# A minibinder for the helical face of an HPt domain

A tyrosine sits among the acidic side chains of this site, offering a ring to pack against and a hydroxyl for hydrogen bonding. It belongs to the target, an HPt domain-containing protein from a Chitinophagaceae bacterium. All structures and binding outcomes here are computed predictions, and none comes from an assay.

Target sequence: MSYNFNPRIDRDFIISMYEEDYPYIAEVFSTTYNQLEPELQLLKQTYFKNDLEATRRLVHKLKPAYGFVGLKEIEALCQDFENRCQTATTTSDLSASFHALMPALEEGCDIIKQEIEKLTAYKP

Starting binder, 67 residues: DEEIEEEVLQIMKYFPVVEEAEELGDDSIIKKFYDRIKVRIEAGMSLEAVVKLASRFDRELLRELRQ

Backbone model:
Amino acid sequence: MSYNFNPRIDRDFIISMYEEDYPYIAEVFSTTYNQLEPELQLLKQTYFKNDLEATRRLVHKLKPAYGFVGLKEIEALCQDFENRCQTATTTSDLSASFHALMPALEEGCDIIKQEIEKLTAYKP
Amino acid sequence: DEEIEEEVLQIMKYFPVVEEAEELGDDSIIKKFYDRIKVRIEAGMSLEAVVKLASRFDRELLRELRQ
Repeated sequence: MSYNFNPRIDRDFIISMYEEDYPYIAEVFSTTYNQLEPELQLLKQTYFKNDLEATRRLVHKLKPAYGFVGLKEIEALCQDFENRCQTATTTSDLSASFHALMPALEEGCDIIKQEIEKLTAYKP
Repeated sequence: DEEIEEEVLQIMKYFPVVEEAEELGDDSIIKKFYDRIKVRIEAGMSLEAVVKLASRFDRELLRELRQ
């Protein structure tokens, strides 16, 4: 019986990258979650301090993490936010984008956390 | 240069061997992983190809670290 990822996760990508090594995939997801959790808190603080360039850099840095775990839609939202940063003059120009992005990033972390639990419980 | 170094460090921090090697203070393992990733980025490999190779290096170095 094969393992079933959350449908938001690109299964074909995960298998192509990490094979069917589910214990290792669990380690990758765990390390990714550990790195992302504090960065999301820092991102909120940075945005609300009105530091536009530091906000852009934080989003740029955390973007590939969602890609590594196959959450391609969230990775694309990070890219869209970065693109908007290039034409913004104030943080108020980004308010709608940031308030859409931040819940998506947090939902992504919840998905990763739940997947770690599923991977750890999986017996092939 | 600084952009390449930043990209390499950003990729490698999401791999288990780096997290574990940092906890143990094993700079030799970290340097091996860094150098292998850097070579591929300098060669212009796609991020997807780099991550696939990095996962193989990660598993290999985890076995070395945990022996």

The tyrosine is the target's Y24, which faces binder helices 2 and 4, while binder helix 1 lies against the target's Q35, K61 and F68. Every substitution is in the binder, and each mutant is built on and compared with the current lead, initially the starting design.

## The K61 edge and helix 4

With Q10→L in helix 1, binding is presumably maintained. Glutamine hydrogen-bonds to the backbone of the target's K61. Leucine cannot, but packs against K61 and P64, while the binder's Y14 takes up a bond to that backbone, perhaps compensating. The lead is unchanged.

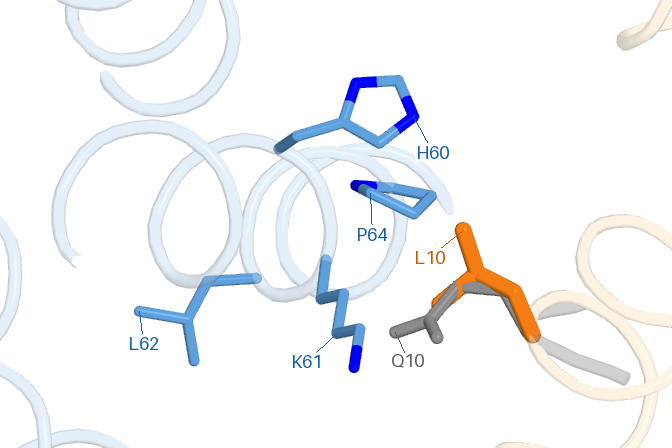
Q10→L near target K61 and P64, with the old side chain gray, the new one orange and target residues blue. In every panel, a dashed line is a polar contact in that particular model; the text counts only contacts that most of the models share.

L47→F and R59→W, both in helix 4, greatly hurt predicted binding, leaving no reliable pose. L47 only grazes the target's F68, but R59 forms salt bridges with target E19 and D21. Tryptophan cannot pair with those acids, a plausible cause, although neither substitution is isolated. Both are dropped.

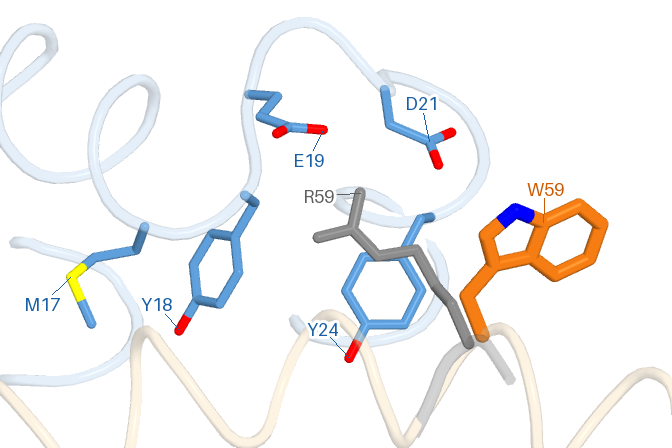
R59→W, overlaid on the earlier pose, near target E19, D21 and Y24.

The predicted effect of L62→K is a reduction in binding. This helix 4 position trades packing on the target's Y24 for a salt bridge to E27, and the binder's P16 and E19 lose contact with target T31. The charge pair apparently does not repay the lost packing, so leucine stays.

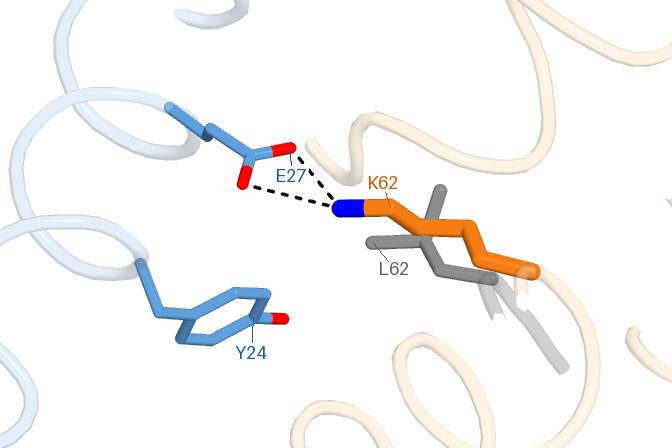
L62→K beside target Y24 and E27.

V39→E in helix 3, with V50→I and V51→I in helix 4, makes modelled binding weaker. Only position 51 steadily touches the target, where isoleucine adds Y18 to valine's contacts with M17 and F68. The contacts do not explain the decline, and the mutant is discarded.

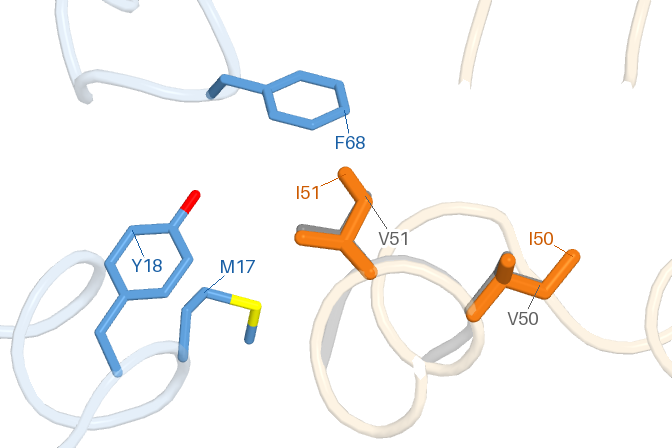
V51→I and V50→I near target M17, Y18 and F68.

## Helix 4 and the turn between helices 1 and 2

With L53→E in helix 4, binding is predicted to be enhanced, and this mutant becomes the current lead. Neither side chain holds a contact with the target, so any benefit is presumably indirect, perhaps through the binder's own fold or charge.

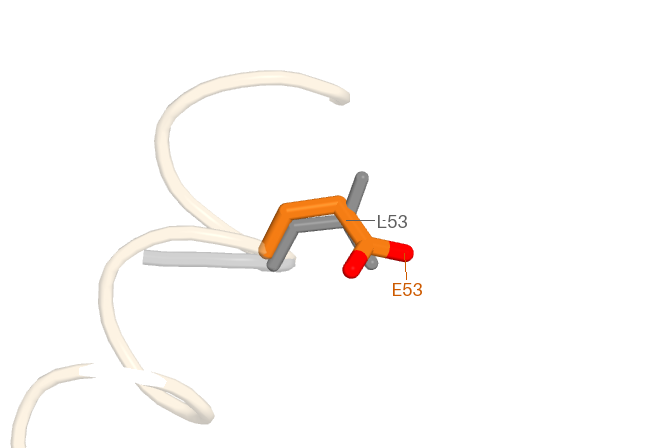
L53→E, with no target residue close enough to be drawn.

F15→M, S55→D and R59→K together badly hurt computed binding, and no dependable pose emerges. F15 is a loop residue that brushes the target's Y24, T31 and F68. S55 bonds to the backbone of target M17 and packs against Y18 and Y24, where a carboxylate may be unwelcome. Lysine keeps the charge at 59. Blame cannot be apportioned, and the set is rejected.

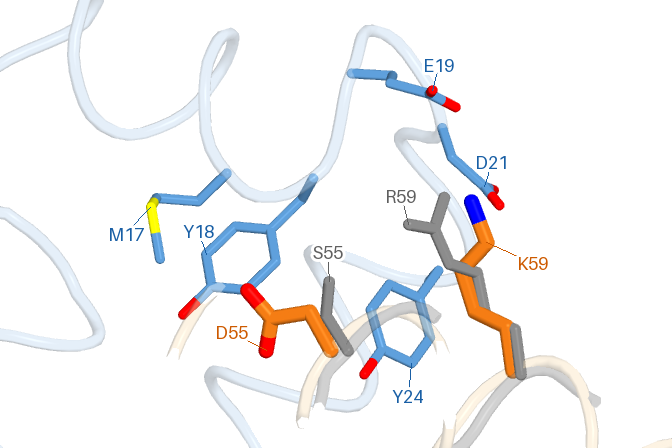
R59→K and S55→D, overlaid on the earlier pose, near target M17, Y18, E19, D21 and Y24.

The predicted effect of K13→R in helix 1 with F15→L is a large reduction in binding. Arginine keeps the salt bridge to the target's E39 and bonds to Q35, but approaches the like-charged K61. Leucine no longer reaches target F68, and the binder's P16 slips off T31. The lead stands.

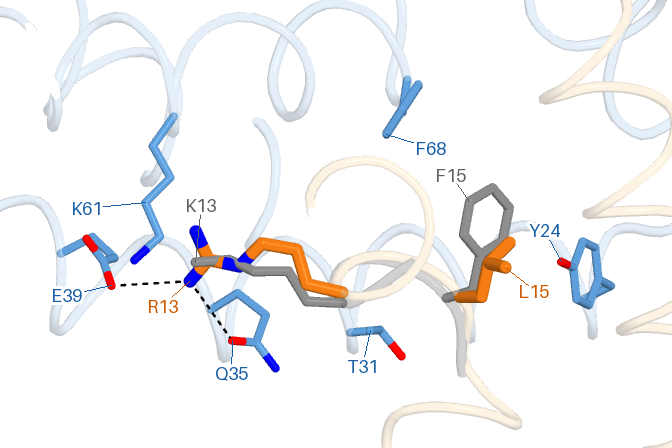
K13→R and F15→L among target Y24, T31, Q35, E39, K61 and F68.

E19→F in binder helix 2 makes predicted binding weaker and is dropped. Glutamate hydrogen-bonds to the target's T31 and N34, whereas phenylalanine merely packs on T31. This polar patch seems to need a hydrogen-bonding partner.

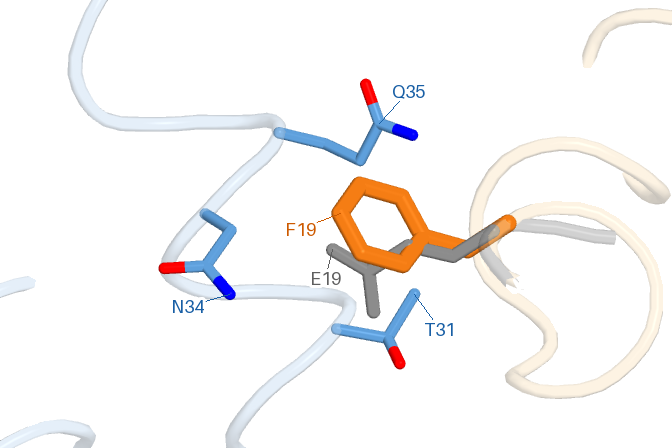
Binder E19→F beside target T31, N34 and Q35.

## The charged flanks and the F68 patch

With K13→R, R40→L and S55→A, binding is presumably enhanced, and all three enter the lead. R13 again pairs with the target's E39 and bonds to Q35. A55 gives up serine's hydrogen bond but still packs on target Y18 and Y24, while position 40, in helix 3, makes no steady contact. Credit cannot be assigned, but arginine's presence here points to F15→L as the likelier culprit earlier.

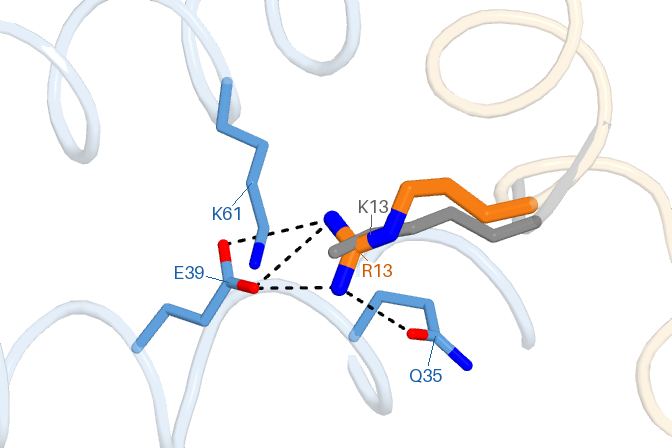
K13→R near target Q35, E39 and K61.

L47→R with R59→K helps predicted binding, and both are carried forward. R47 only skims the target's P64 and F68. K59 preserves the salt bridges to target E19 and D21 and the packing on Y24, and adds packing on D21 and a bond to the Y18 backbone. Either substitution may be responsible, but lysine is evidently compatible with this acidic loop.

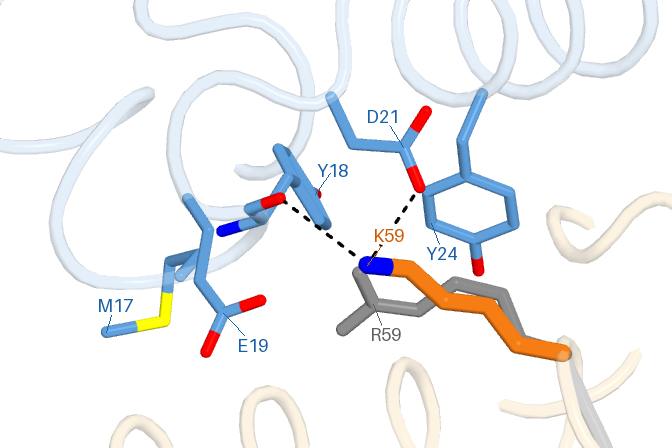
R59→K near target Y18, E19, D21 and Y24.

The computed effect of Y14→G with E19→V is a reduction in binding. The ring of Y14, in helix 1, packs against the target's T32, Q35, A65 and F68, a surface glycine cannot cover. Valine forfeits the hydrogen bonds to target T31 and N34. Both losses probably matter, and the lead is retained.

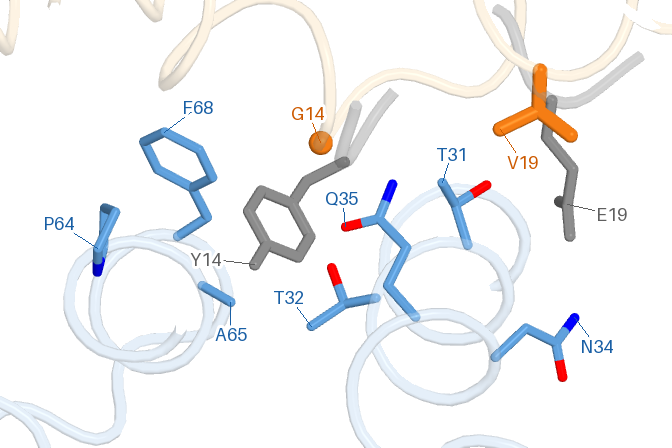
Y14→G and E19→V near target T31, T32, N34, Q35, A65 and F68.

R13→I, E48→P and V51→I make predicted binding about the same and are not adopted. Isoleucine at 13 loses the polar links to the target's Q35 and E39, but also removes a positive charge near K61, which may offset the loss. Position 48, in helix 4, barely meets the target with either side chain.

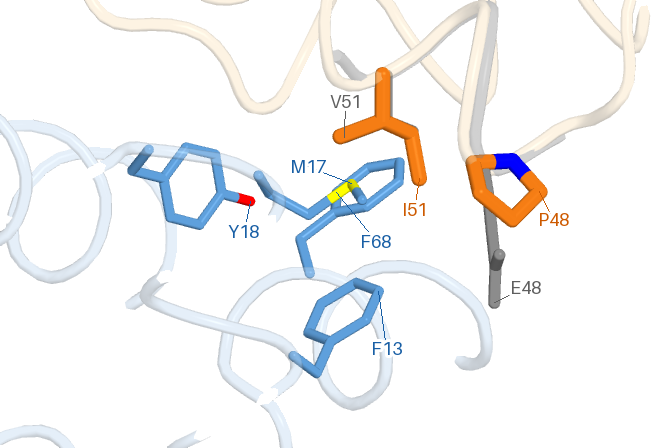
V51→I and E48→P near target F13, M17, Y18 and F68.

With V51→I alone, binding is presumably maintained. In this lead, valine already reaches the target's M17, Y18 and F68, and isoleucine finds no new partner. Valine stays. The result suggests that V39→E or V50→I caused the earlier decline, although the background has since changed.

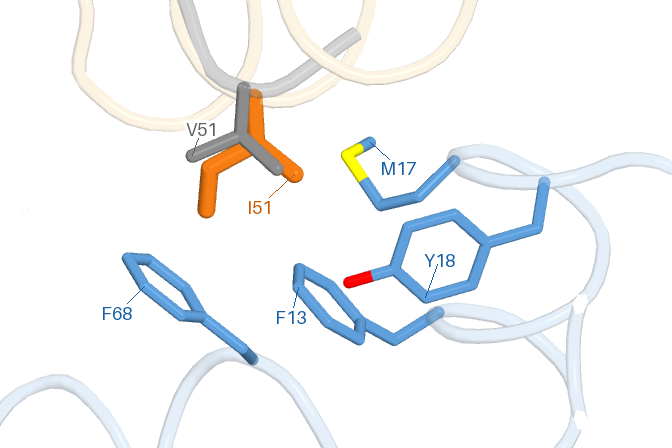
V51→I against target M17, Y18 and F68.

## Helix 1 and the surroundings of Y24

E6→S with R66→H hurts modelled binding and is discarded. E6, in helix 1, hardly touches the target's H60, whereas R66, in helix 4, forms a salt bridge with E27. Neither replacement holds a contact. Histidine is shorter than arginine and mostly uncharged, so the lost bridge is the likelier cause.

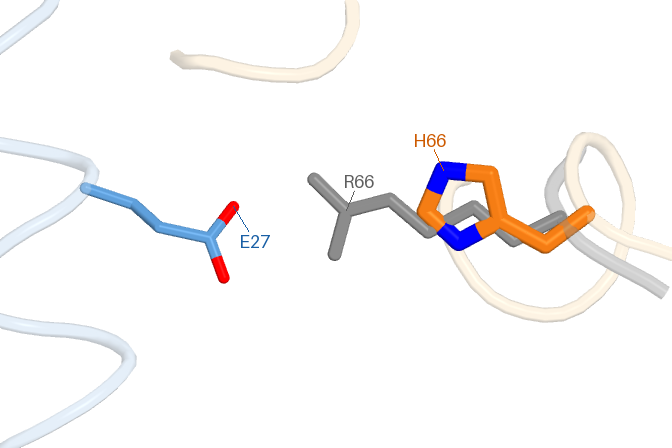
R66→H near target E27.

The predicted effect of I11→L with V51→I is neutral, leaving the lead unchanged. Leucine in helix 1 packs on the target's F68 as isoleucine does, and position 51 keeps its partners. This hydrophobic patch appears to tolerate modest changes in shape.

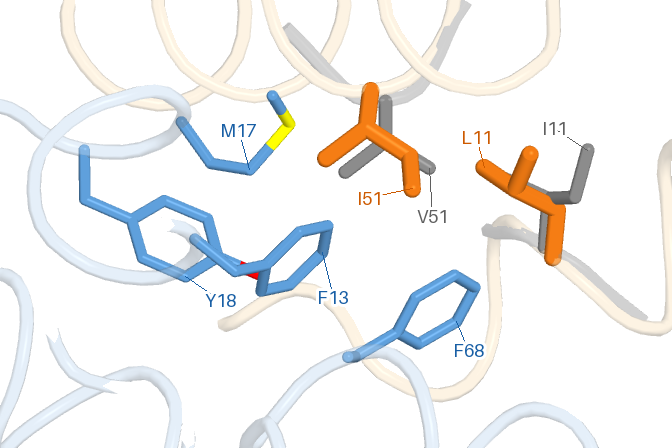
V51→I and I11→L near target M17, Y18 and F68.

R13→A, E48→D and D58→V make predicted binding far weaker, with no trustworthy pose, and are rejected. D58, in helix 4, packs on the target's Y24 and hydrogen-bonds to it, a bond valine's side chain cannot make. Since positions 13 and 48 have tolerated other replacements, D58→V is the main suspect, though it is not tested alone.

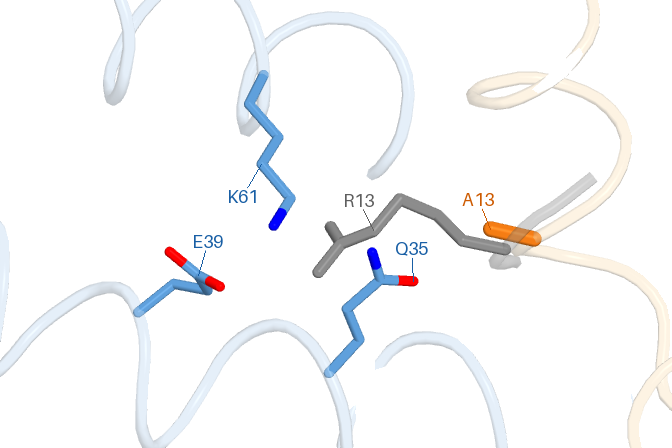
R13→A near target Q35, E39 and K61.

With F15→H, P16→S and K59→Y, binding is presumably much reduced, and no convincing pose is found. P16, in helix 2, nestles among the target's Y24, E27, V28 and T31, where serine offers less nonpolar surface. Tyrosine at 59 removes the charge facing the acidic loop, and F15 is again disturbed. Any of these could contribute, and none is kept.

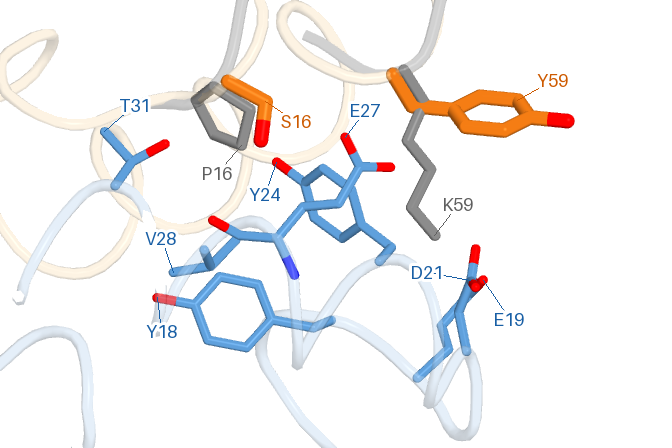
K59→Y and P16→S, overlaid on the earlier pose, near target E19, D21, Y24, V28 and T31.

Y14→F with L62→H severely hurts predicted binding and is set aside. Phenylalanine preserves the ring's packing but loses the hydrogen bond to the target's K61 backbone. Histidine, like lysine before it, abandons target Y24, and the binder's R66 loses its bridge to E27. The damage may come from either substitution or both.

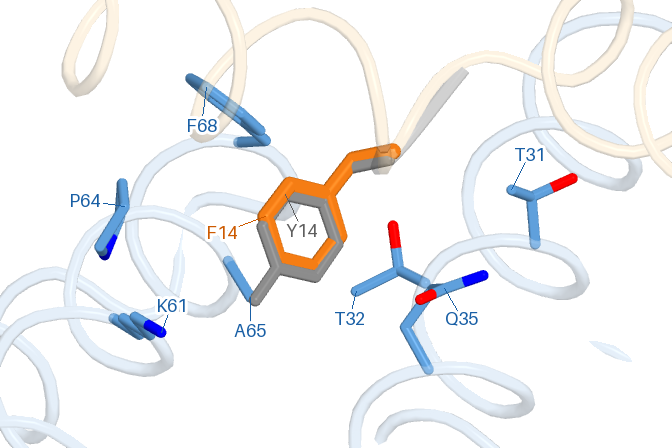
Y14→F near target T32, Q35, K61, A65 and F68.

## The interface as a whole

The best design carries K13→R, R40→L, L47→R, L53→E, S55→A and R59→K. It is predicted to bind far better than the starting design, with a confidently modelled interface.

Final sequence: DEEIEEEVLQIMRYFPVVEEAEELGDDSIIKKFYDRIKVLIEAGMSREAVVKEAARFDKELLRELRQ

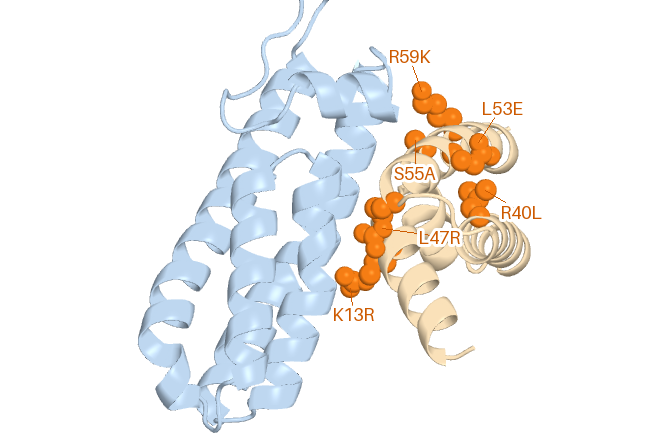
The final complex, with the target pale blue, the binder pale orange and the substituted side chains as orange spheres.

The predictions favor a binder that encloses the target's Y24, using proline at 16, a small uncharged residue at 55, a hydrogen-bonding aspartate at 58 and leucine at 62. Around the target's F68, they favor tyrosine at binder position 14 and aliphatic side chains at 11 and 51. Positive residues at 59 and 66 suit the target's E19, D21 and E27, while the binder's E19 supplies hydrogen bonds to T31 and N34. Positions 10 and 13 appear more forgiving.

The changes to avoid, on these predictions, are nonpolar residues at binder position 19, uncharged aromatics at 59, and charged or polar replacements at 62. F15 is also best kept despite its light contacts, since every mutant that replaces it fares far worse. Much of this evidence comes from combined substitutions, so the preferences at individual positions remain inferences.